Nanobody substitutions against PqqD

The target is pyrroloquinoline quinone biosynthesis protein PqqD from unclassified Chloroflexota.

Target sequence: MADNGTMKVRHCEGAVWRLIDGEVVVLSPVDISIHALTGCGGRVWELIMEEATVSEIIDAICDEYDVEPQRAQREITEFVNKLAAMKLVEMVPLVSGEVGR

Starting nanobody, numbered sequentially along the chain: EVQLLESGGGLVQPGGSLRLSCAASGRTSNIFLMGWFRQAPGKGREFVATISWNSGSTYYGDSVKGRFTISRDNSKNTAYLQMNSLRAEDTAVYYCAALVLDLRDKGRLFGSKYWGQGTQVTVSS

Predicted structure:
């Protein structure tokens, strides 16, 4: 896979979620189960709604939270990959003109 | 660890009612949400209802709105599902679920999730 930092992350069409008592709760179509996003996970979810790249998400979390950049990179990447495995988000190439020729 | 025990399932005629209970035990102090899912034979699992533990806010699947009511009793760590106007399509195994916020790991990005073993509801003449 290309460098995840250049990949845009967006919500899958079938993703269902709600804000409940200040926490993001998602319903995964893969395991048909609910999950609460905790810590900075809710903020990551918001950035995905804005179709941010993984690099932009990591930068935002580092600016907004007291976390080491290398740790943020690993944990955010792992989190996004878990959401993708749950069919809640998908990763797409950023530059379609250069990639999609 | 949290354990969930469902009860109240059974056989009922169409138009009848049942009340399911889900009692939580173990480390229950941080329960955030409790709810119900169901799975009919040969079909995928379906969301039924959830209730927020602190605020009492409720959410329902479209197929059960107006017929089912979820409630809770925090002092007993128990959620209830009152099922009215039951139909044949409500026949399923009903599973209780709980979401728990894990306050011991501040780096965790998901809450913990627990399931009961399920209770059978059969709506048949």
């Amino acid at each position: 896979m290309a460098d995840n930092g250049t990949m845009k992350v967006r919500h899958c069409e079938g993703a269902v979620w709600r804000l409940i008592d200040g926490e993001v709760v998602v319903l995964s179509p893969v395991d048909i189960s609910i999950h609460a996003l905790t810590g900075c996970g809710g903020r990551v979810w918001e950035l995905i709604m804005e179709e941010a790249t993984v690099s932009e998400i990591i930068d935002a979390i580092c600016d907004e939270y007291d976390v080491e950049p290398q740790r943020a990179q690993r944990e955010i990447t792992e989190f996004v990959n878990k959401l993708a495995a749950m069919k809640l988000v998908e990763m797409v190439p950023l530059v379609s003109g250069e990639v999609g020729r | 660890e949290v354990q969930l025990l469902e009860s109240g399932g059974g056989l009922v005629q169409p138009g009848g009612s049942l009340r399911l209970s889900c009692a939580a035990s173990g480390r229950t102090s941080n329960i955030f949400l409790m709810g119900w899912f169901r799975q009919a034979p040969g079909k995928g699992r379906e969301f039924v209802a959830t209730i927020s533990w602190n605020s009492g806010s409720t959410y329902y699947g479209d197929s059960v709105k107006g017929r089912f009511t979820i409630s809770r009793d925090n002092s007993k760590n128990t959620a209830y599902l009152q099922m009215n106007s039951l139909r044949a399509e409500d026949t399923a195994v009903y599973y209780c679920a709980a979401l728990v916020l894990d306050l011991r790991d501040k780096g965790r990005l998901f809450g913990s999730k627990y399931w009961g073993q399920g209770t059978q509801v059969t709506v048949s003449s």

None of these binders has been made or assayed, and all structures and binding effects are predictions.

The first mutant changes binder Leu33 to Phe in CDR1, where the leucine rests against target Val25. The modelled interaction gets much weaker, and no reliable binding arrangement emerges. The space beside this target strand may be too tight for an aromatic ring.

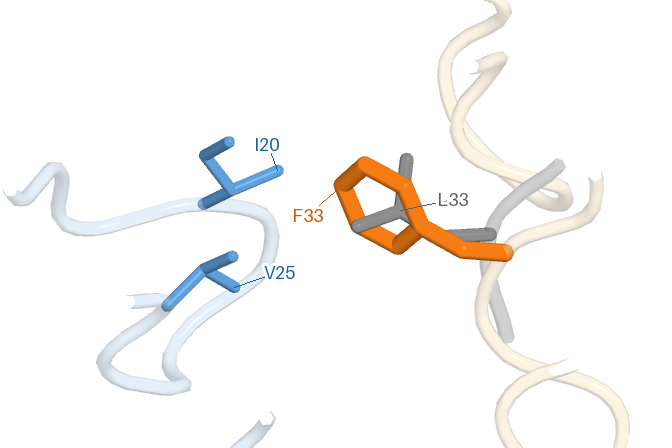
Leu33 to Phe near target Ile20 and Val25, with the old side chain gray, the new one orange and target residues blue. Throughout, dashed lines are the polar contacts of just the one model drawn; the description keeps to bonds found in a majority of the models.

The next mutant combines Ser55 to Gly and Tyr59 to Asp in CDR2 with Arg108 to Gly in CDR3. Ser55 hydrogen-bonds to target Asp21, Tyr59 lies against target Arg18 and Ile20, and the Arg108 backbone bonds to target Thr38. The set is predicted to be neutral and is not kept. Asp59 only grazes Arg18, but the glycines bond to Asp21 and Thr38 through their backbones, which may explain the tolerance.

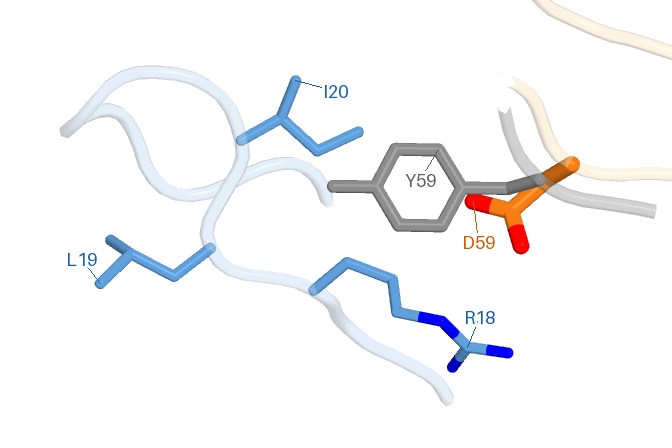
Tyr59 to Asp near target Arg18 and Ile20.

Leu101 to Asn, Leu109 to Gly and Gly111 to Asn come together in CDR3. Leu101 skims target Ala36 and Thr38, Leu109 contacts target Cys40 and Phe79, and the backbones of Leu109 and Gly111 pair with those of Thr38 and Ala36, respectively. This mutant ranks far lower and cannot be placed with confidence. Lost hydrophobic packing and disturbed backbone pairing are both plausible causes.

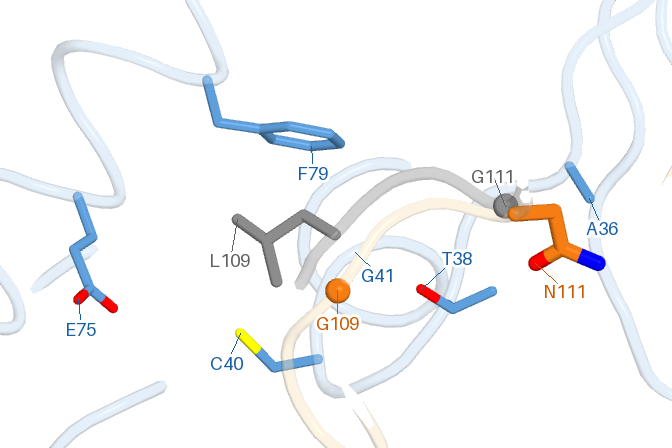
Leu109 to Gly and Gly111 to Asn near target Ala36, Thr38, Cys40 and Phe79.

Arg108 to Ile alters a residue that holds target Thr38 through its backbone. It comes out far behind in the prediction, with no dependable pose. Since glycine is tolerated here in combination, the trouble is probably isoleucine's branching near the main chain more than the lost charge.

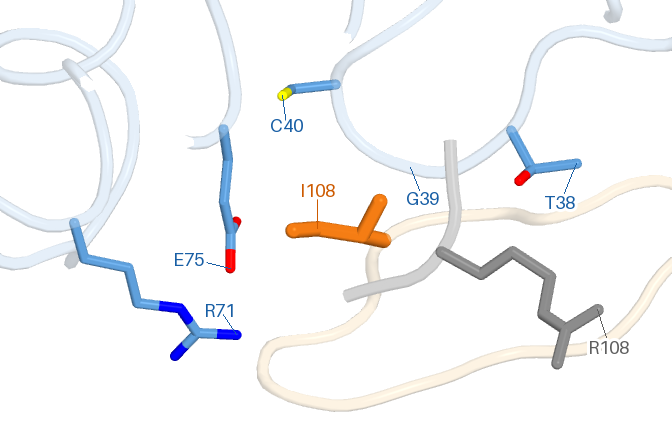
Arg108 to Ile near target Thr38, Arg71 and Glu75.

Gly111 to Gln adds a side chain where the binder backbone pairs with target Ala36. The substitution is predicted to be strongly deleterious, leaving the binding mode uncertain. Glutamine is likely too large for such a close approach between chains.

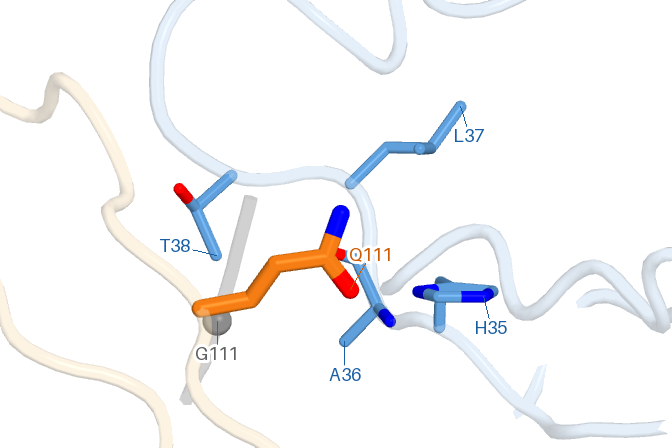
Gly111 to Gln beside target His35 through Thr38.

Ser57 to Gln lengthens a CDR2 residue that just reaches target Asp21. The ranking hardly moves, and the starting design stays. Gln57 finds no lasting partner, suggesting a peripheral position. Elsewhere, binder Leu101 gains packing against target Thr38, while binder Lys113 loses its packing against target Ser33.

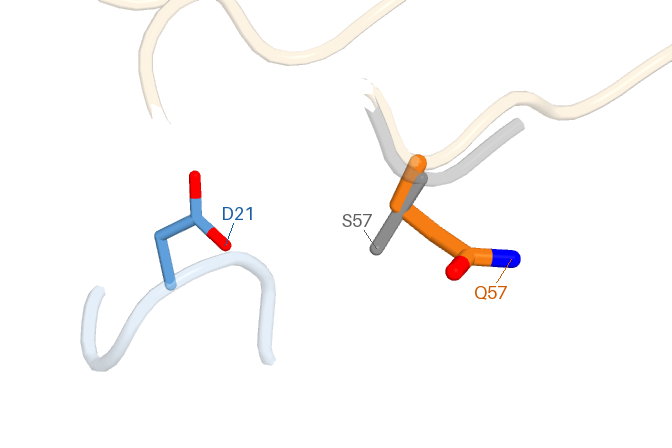
Ser57 to Gln near target Asp21.

Another mutant carries Ser52 to Gly, Tyr59 to Asn and Phe110 to Glu. In CDR2, Ser52 bonds to target Asp21 and Tyr59 covers target Arg18 and Ile20. In CDR3, Phe110 sits among target His35, Leu37, Phe79, Lys82, Leu83 and Met86. The modelled interaction gets far weaker, with no well-defined complex. A carboxylate in this mostly hydrophobic pocket between strand and helix is a likely cause, though its effect is not isolated.

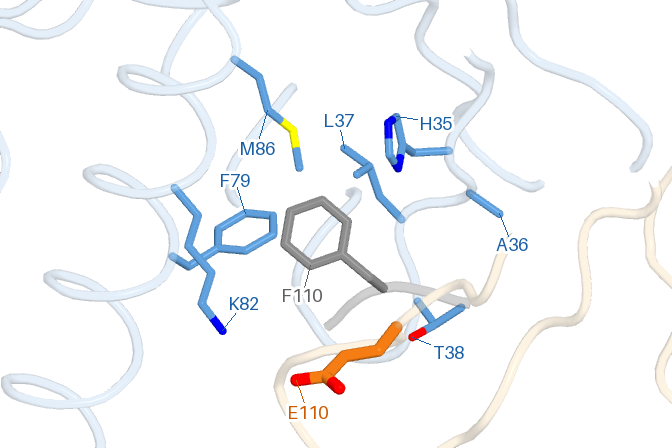
Phe110 to Glu near target His35, Leu37, Phe79, Lys82 and Met86.

Leu103 to Met changes a CDR3 residue with no consistent target contact. It is predicted to be neutral and is set aside. Binder Leu101 gains packing against target Thr38, but the methionine remains unengaged, which probably explains the indifference.

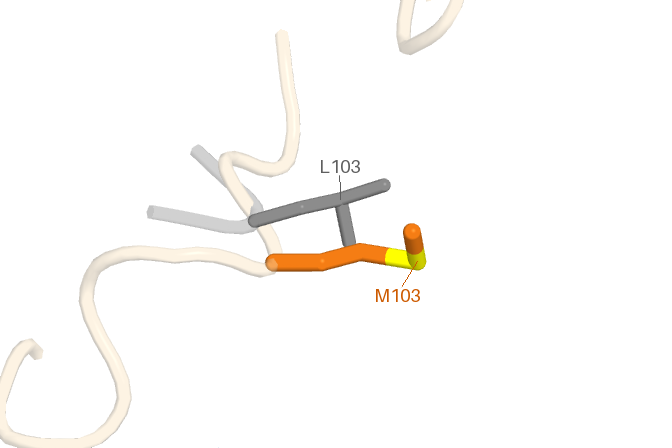
Leu103 to Met, with no target residue close enough to draw.

Leu33 to His, Ser52 to Arg and Leu101 to Glu replace, respectively, packing against target Val25, a hydrogen bond to Asp21 and faint contact with Ala36 and Thr38. The mutant ranks much lower, and its placement is unresolved. Arginine could in principle pair with Asp21, but crowding or added polarity at the leucine sites may outweigh that.

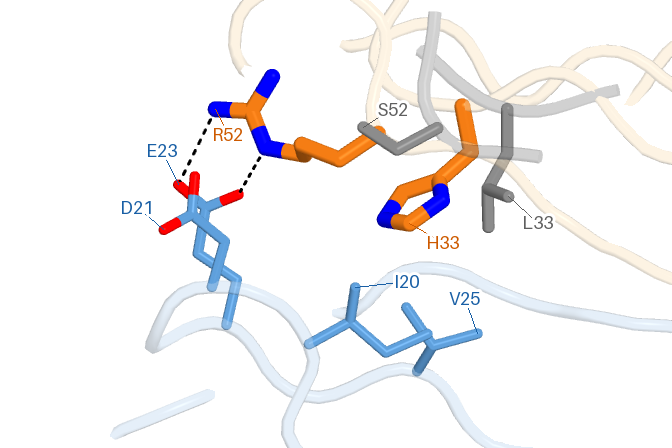
Ser52 to Arg and Leu33 to His near target Ile20, Asp21, Glu23 and Val25.

Leu109 to Arg puts a charge where leucine meets target Cys40 and Phe79. It comes out behind in the prediction. Arginine keeps those contacts and the backbone bond to target Thr38, reaches Gly41 and forms a salt bridge with Glu75. However, binder Phe110 loses its backbone bond to Thr38, and binder Lys113 and Trp115 no longer press against target Ser33. The salt bridge apparently does not repay these losses.

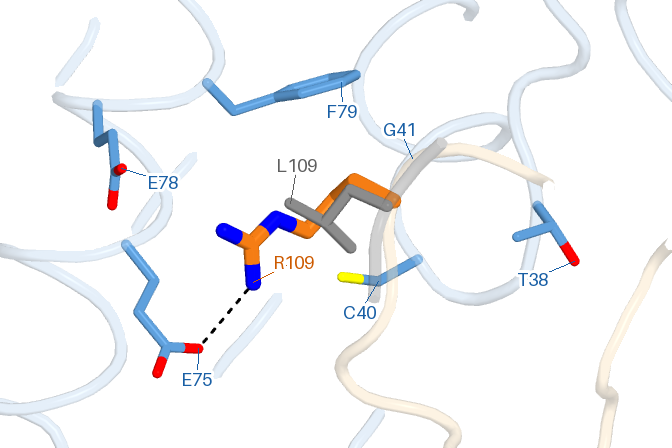
Leu109 to Arg near target Cys40, Gly41, Glu75 and Phe79.

Ser55 to Gln and Ser57 to Phe, both near target Asp21, accompany Lys113 to Met. This CDR3 lysine forms a salt bridge with target Asp31 and hydrogen-bonds to Ser33 and His35. The combination is predicted to be highly deleterious and yields no trustworthy pose. Methionine cannot replace those polar bonds, and the larger CDR2 residues may also crowd Asp21.

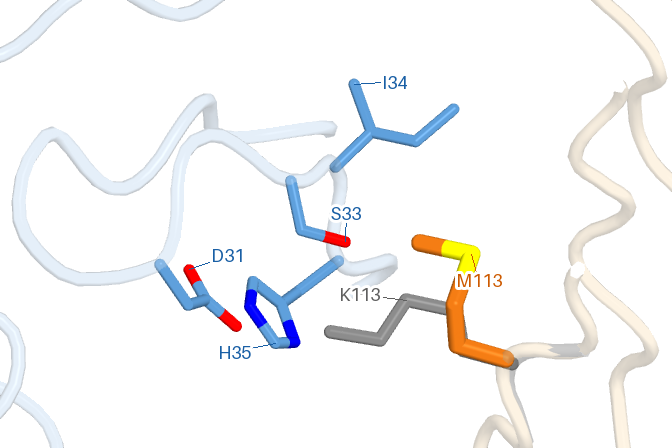
Lys113 to Met near target Asp31, Ser33 and His35.

Arg108 to Tyr places a ring on the residue whose backbone bonds to target Thr38. The modelled interaction weakens greatly, without a clear docking arrangement. Taken with the isoleucine result, this suggests that the loop accommodates stiff, bulky side chains poorly here.

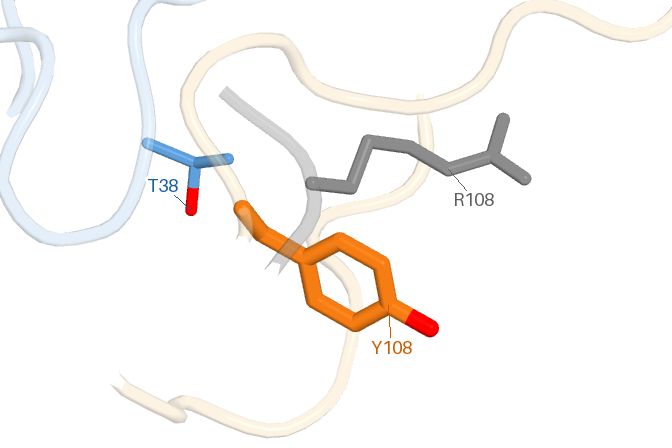
Arg108 to Tyr near target Thr38.

Tyr59 to Gly removes the ring lying against target Arg18 and Ile20. The mutant ranks about level with the starting design, which remains the best design so far. Gly59 only brushes Arg18, so the tyrosine's packing seems to contribute little.

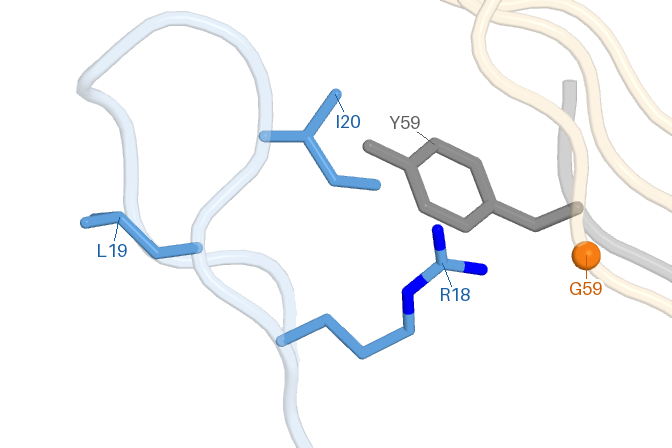
Tyr59 to Gly near target Arg18 and Ile20.

Gly107 to Tyr, Arg108 to Lys and Gly111 to Ala all fall in CDR3. Gly107 scarcely reaches target Arg71 and Glu75, while the other two make backbone bonds to target Thr38 and Ala36. The mutant comes out ahead in the prediction and becomes the best design so far. Tyr107 lies against target Val67, Arg71 and Glu75 and bonds to the Glu68 backbone. Lys108 and Ala111 preserve their backbone bonds, and Ala111 adds packing against Ala36. Binder Lys113 gains a bond to the target Ile34 backbone, although it and Trp115 lose packing against target Ser33, and binder Phe110 loses its bond to Thr38. Filling unused space probably helps, but no single substitution can be credited.

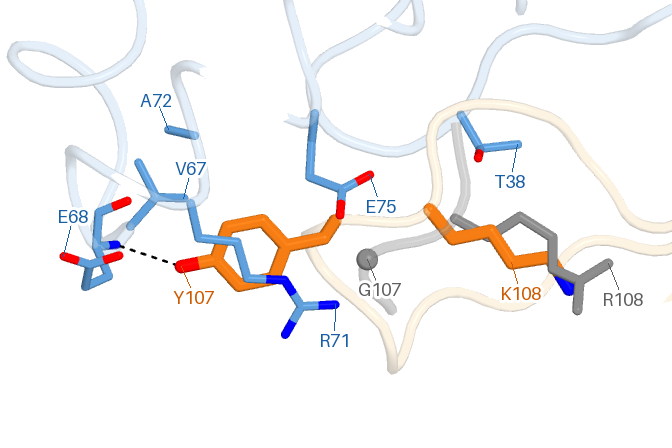
Gly107 to Tyr and Arg108 to Lys near target Thr38, Val67, Glu68, Arg71 and Glu75.

On that background, Leu109 to Met changes the side chain touching target Cys40, Gly41 and Phe79. The modelled interaction gets stronger, and the substitution is carried forward. Methionine retains these contacts and the backbone pairing with target Thr38 while also reaching Glu75. Binder Tyr107 now meets target Ala72, and binder Lys113 regains its salt bridge with target Asp31. A flexible, unbranched chain may supply arginine's reach without bringing a charge next to Phe79.

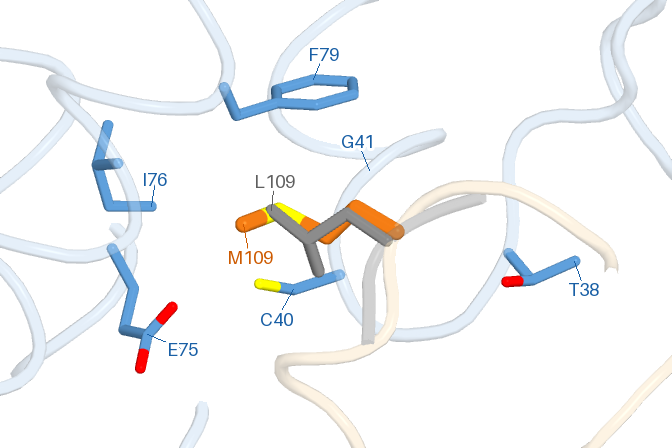
Leu109 to Met near target Cys40, Gly41, Glu75 and Phe79.

Phe32 to Lys in CDR1 is next combined with Asp105 to Tyr and Met109 to Ile in CDR3. Phe32 covers target Ile20, Glu23, Val25 and Ala36, Asp105 grazes target Gly39 and Arg71, and Met109 holds the site just described. The mutant ranks far below the best design so far. It docks differently, with Ile109 against target Arg18, Ile20 and Val25, Lys32 just reaching target Leu27, and Tyr105 unengaged. Losing the aromatic cover over the target strands may contribute to this shift.

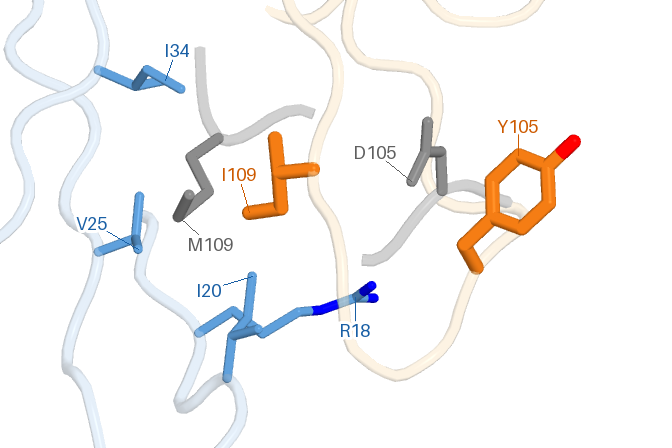
Met109 to Ile and Asp105 to Tyr, with target Arg18, Ile20, Val25 and Ile34.

Asn54 to Ser in CDR2 joins Leu103 to Met and Lys106 to Phe in CDR3. Asn54 lightly touches target Asp21 and Leu103 has no stable partner, while Lys106 pairs its backbone with target Cys40 and lies along Tyr65 and Val67. The set is predicted to be beneficial, and all three are kept. Ser54 hydrogen-bonds to Asp21, and Phe106 retains the lysine's contacts while adding packing against target Cys40 and Ile61. Binder Tyr107 trades target Val67 for Cys40, and binder Lys108 gains backbone pairing with target Gly39. Met103, neutral alone earlier, still has no steady contact, so the gain probably comes from Ser54, Phe106 or both.

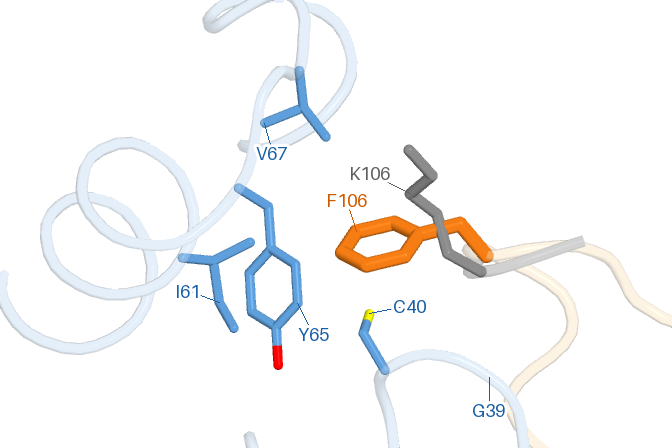
Lys106 to Phe near target Cys40, Ile61, Tyr65 and Val67.

Phe32 to Val, Ser52 to Asn and Tyr59 to Arg alter the ring over target Ile20 and Val25, a hydrogen bond to Asp21 and the packing beside Arg18. The mutant falls far behind in the prediction, with no convincing placement. Valine may cover too little surface, asparagine may fit poorly beside Asp21, and arginine may repel Arg18.

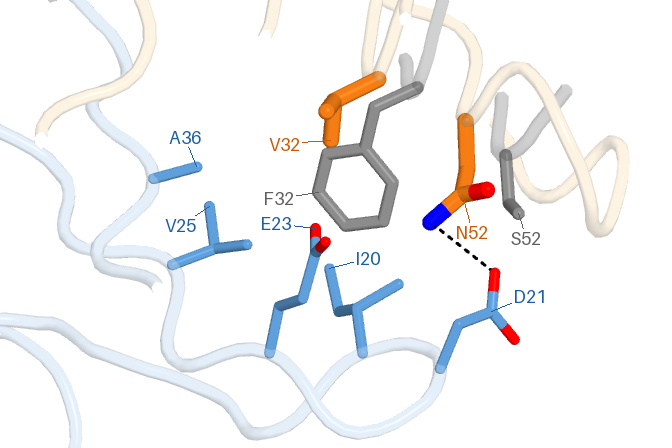
Phe32 to Val and Ser52 to Asn near target Ile20, Asp21 and Val25.

Ser52 to Met, Tyr107 to Ala and Ala111 to Gly change the hydroxyl bonded to target Asp21, the ring against Cys40, Arg71, Ala72 and Glu75, and the methyl against Ala36. The modelled interaction gets much weaker, and the pose is uncertain. Each substitution removes a contacting group, so the losses may add up.

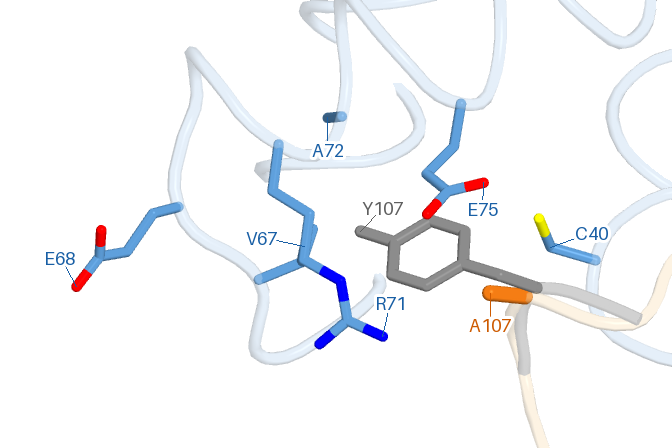
Tyr107 to Ala near target Cys40, Arg71, Ala72 and Glu75.

The best design overall carries Asn54 to Ser, Leu103 to Met, Lys106 to Phe, Gly107 to Tyr, Arg108 to Lys, Leu109 to Met and Gly111 to Ala. It ranks far higher than the starting design, and its interface is predicted with confidence.

Final sequence: EVQLLESGGGLVQPGGSLRLSCAASGRTSNIFLMGWFRQAPGKGREFVATISWSSGSTYYGDSVKGRFTISRDNSKNTAYLQMNSLRAEDTAVYYCAALVLDMRDFYKMFASKYWGQGTQVTVSS

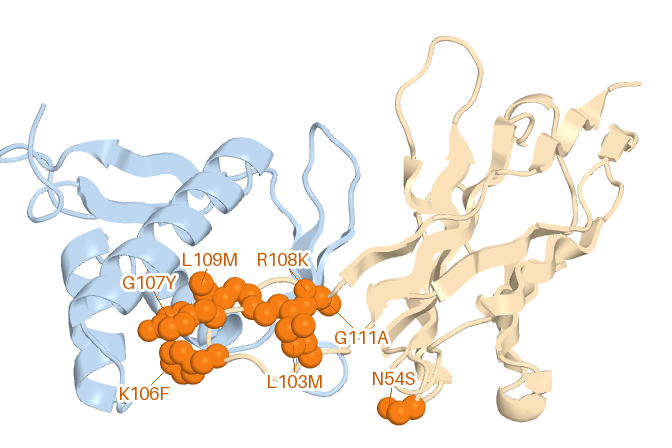
The whole final complex, with the target pale blue, the binder pale orange and side chains that differ from the start as orange spheres.

The predictions favor a binder whose CDR3 backbone hydrogen-bonds along target Ala36 to Cys40 while its side chains fill the neighboring surface. The preferred combination has aromatic rings at binder positions 106 and 107, a flexible, uncharged methionine at 109, and phenylalanine at 110 in the hydrophobic pocket. Position 111 suits glycine or alanine, 108 accepts lysine or arginine, and Lys113 supplies polar bonds near target Ser33. Outside CDR3, binder Phe32 and Leu33 cover target Ile20 and Val25, and small serines at 52, 54 and 55 surround target Asp21. Binder positions 57, 59 and 103 appear more permissive.

The clearest things to avoid, each predicted to be deleterious alone, are phenylalanine at 33, isoleucine or tyrosine at 108, arginine at 109 and glutamine at 111. Charges at 32 or 110, larger residues at 52 and loss of Lys113 also look unfavorable, although that evidence comes only from combined substitutions.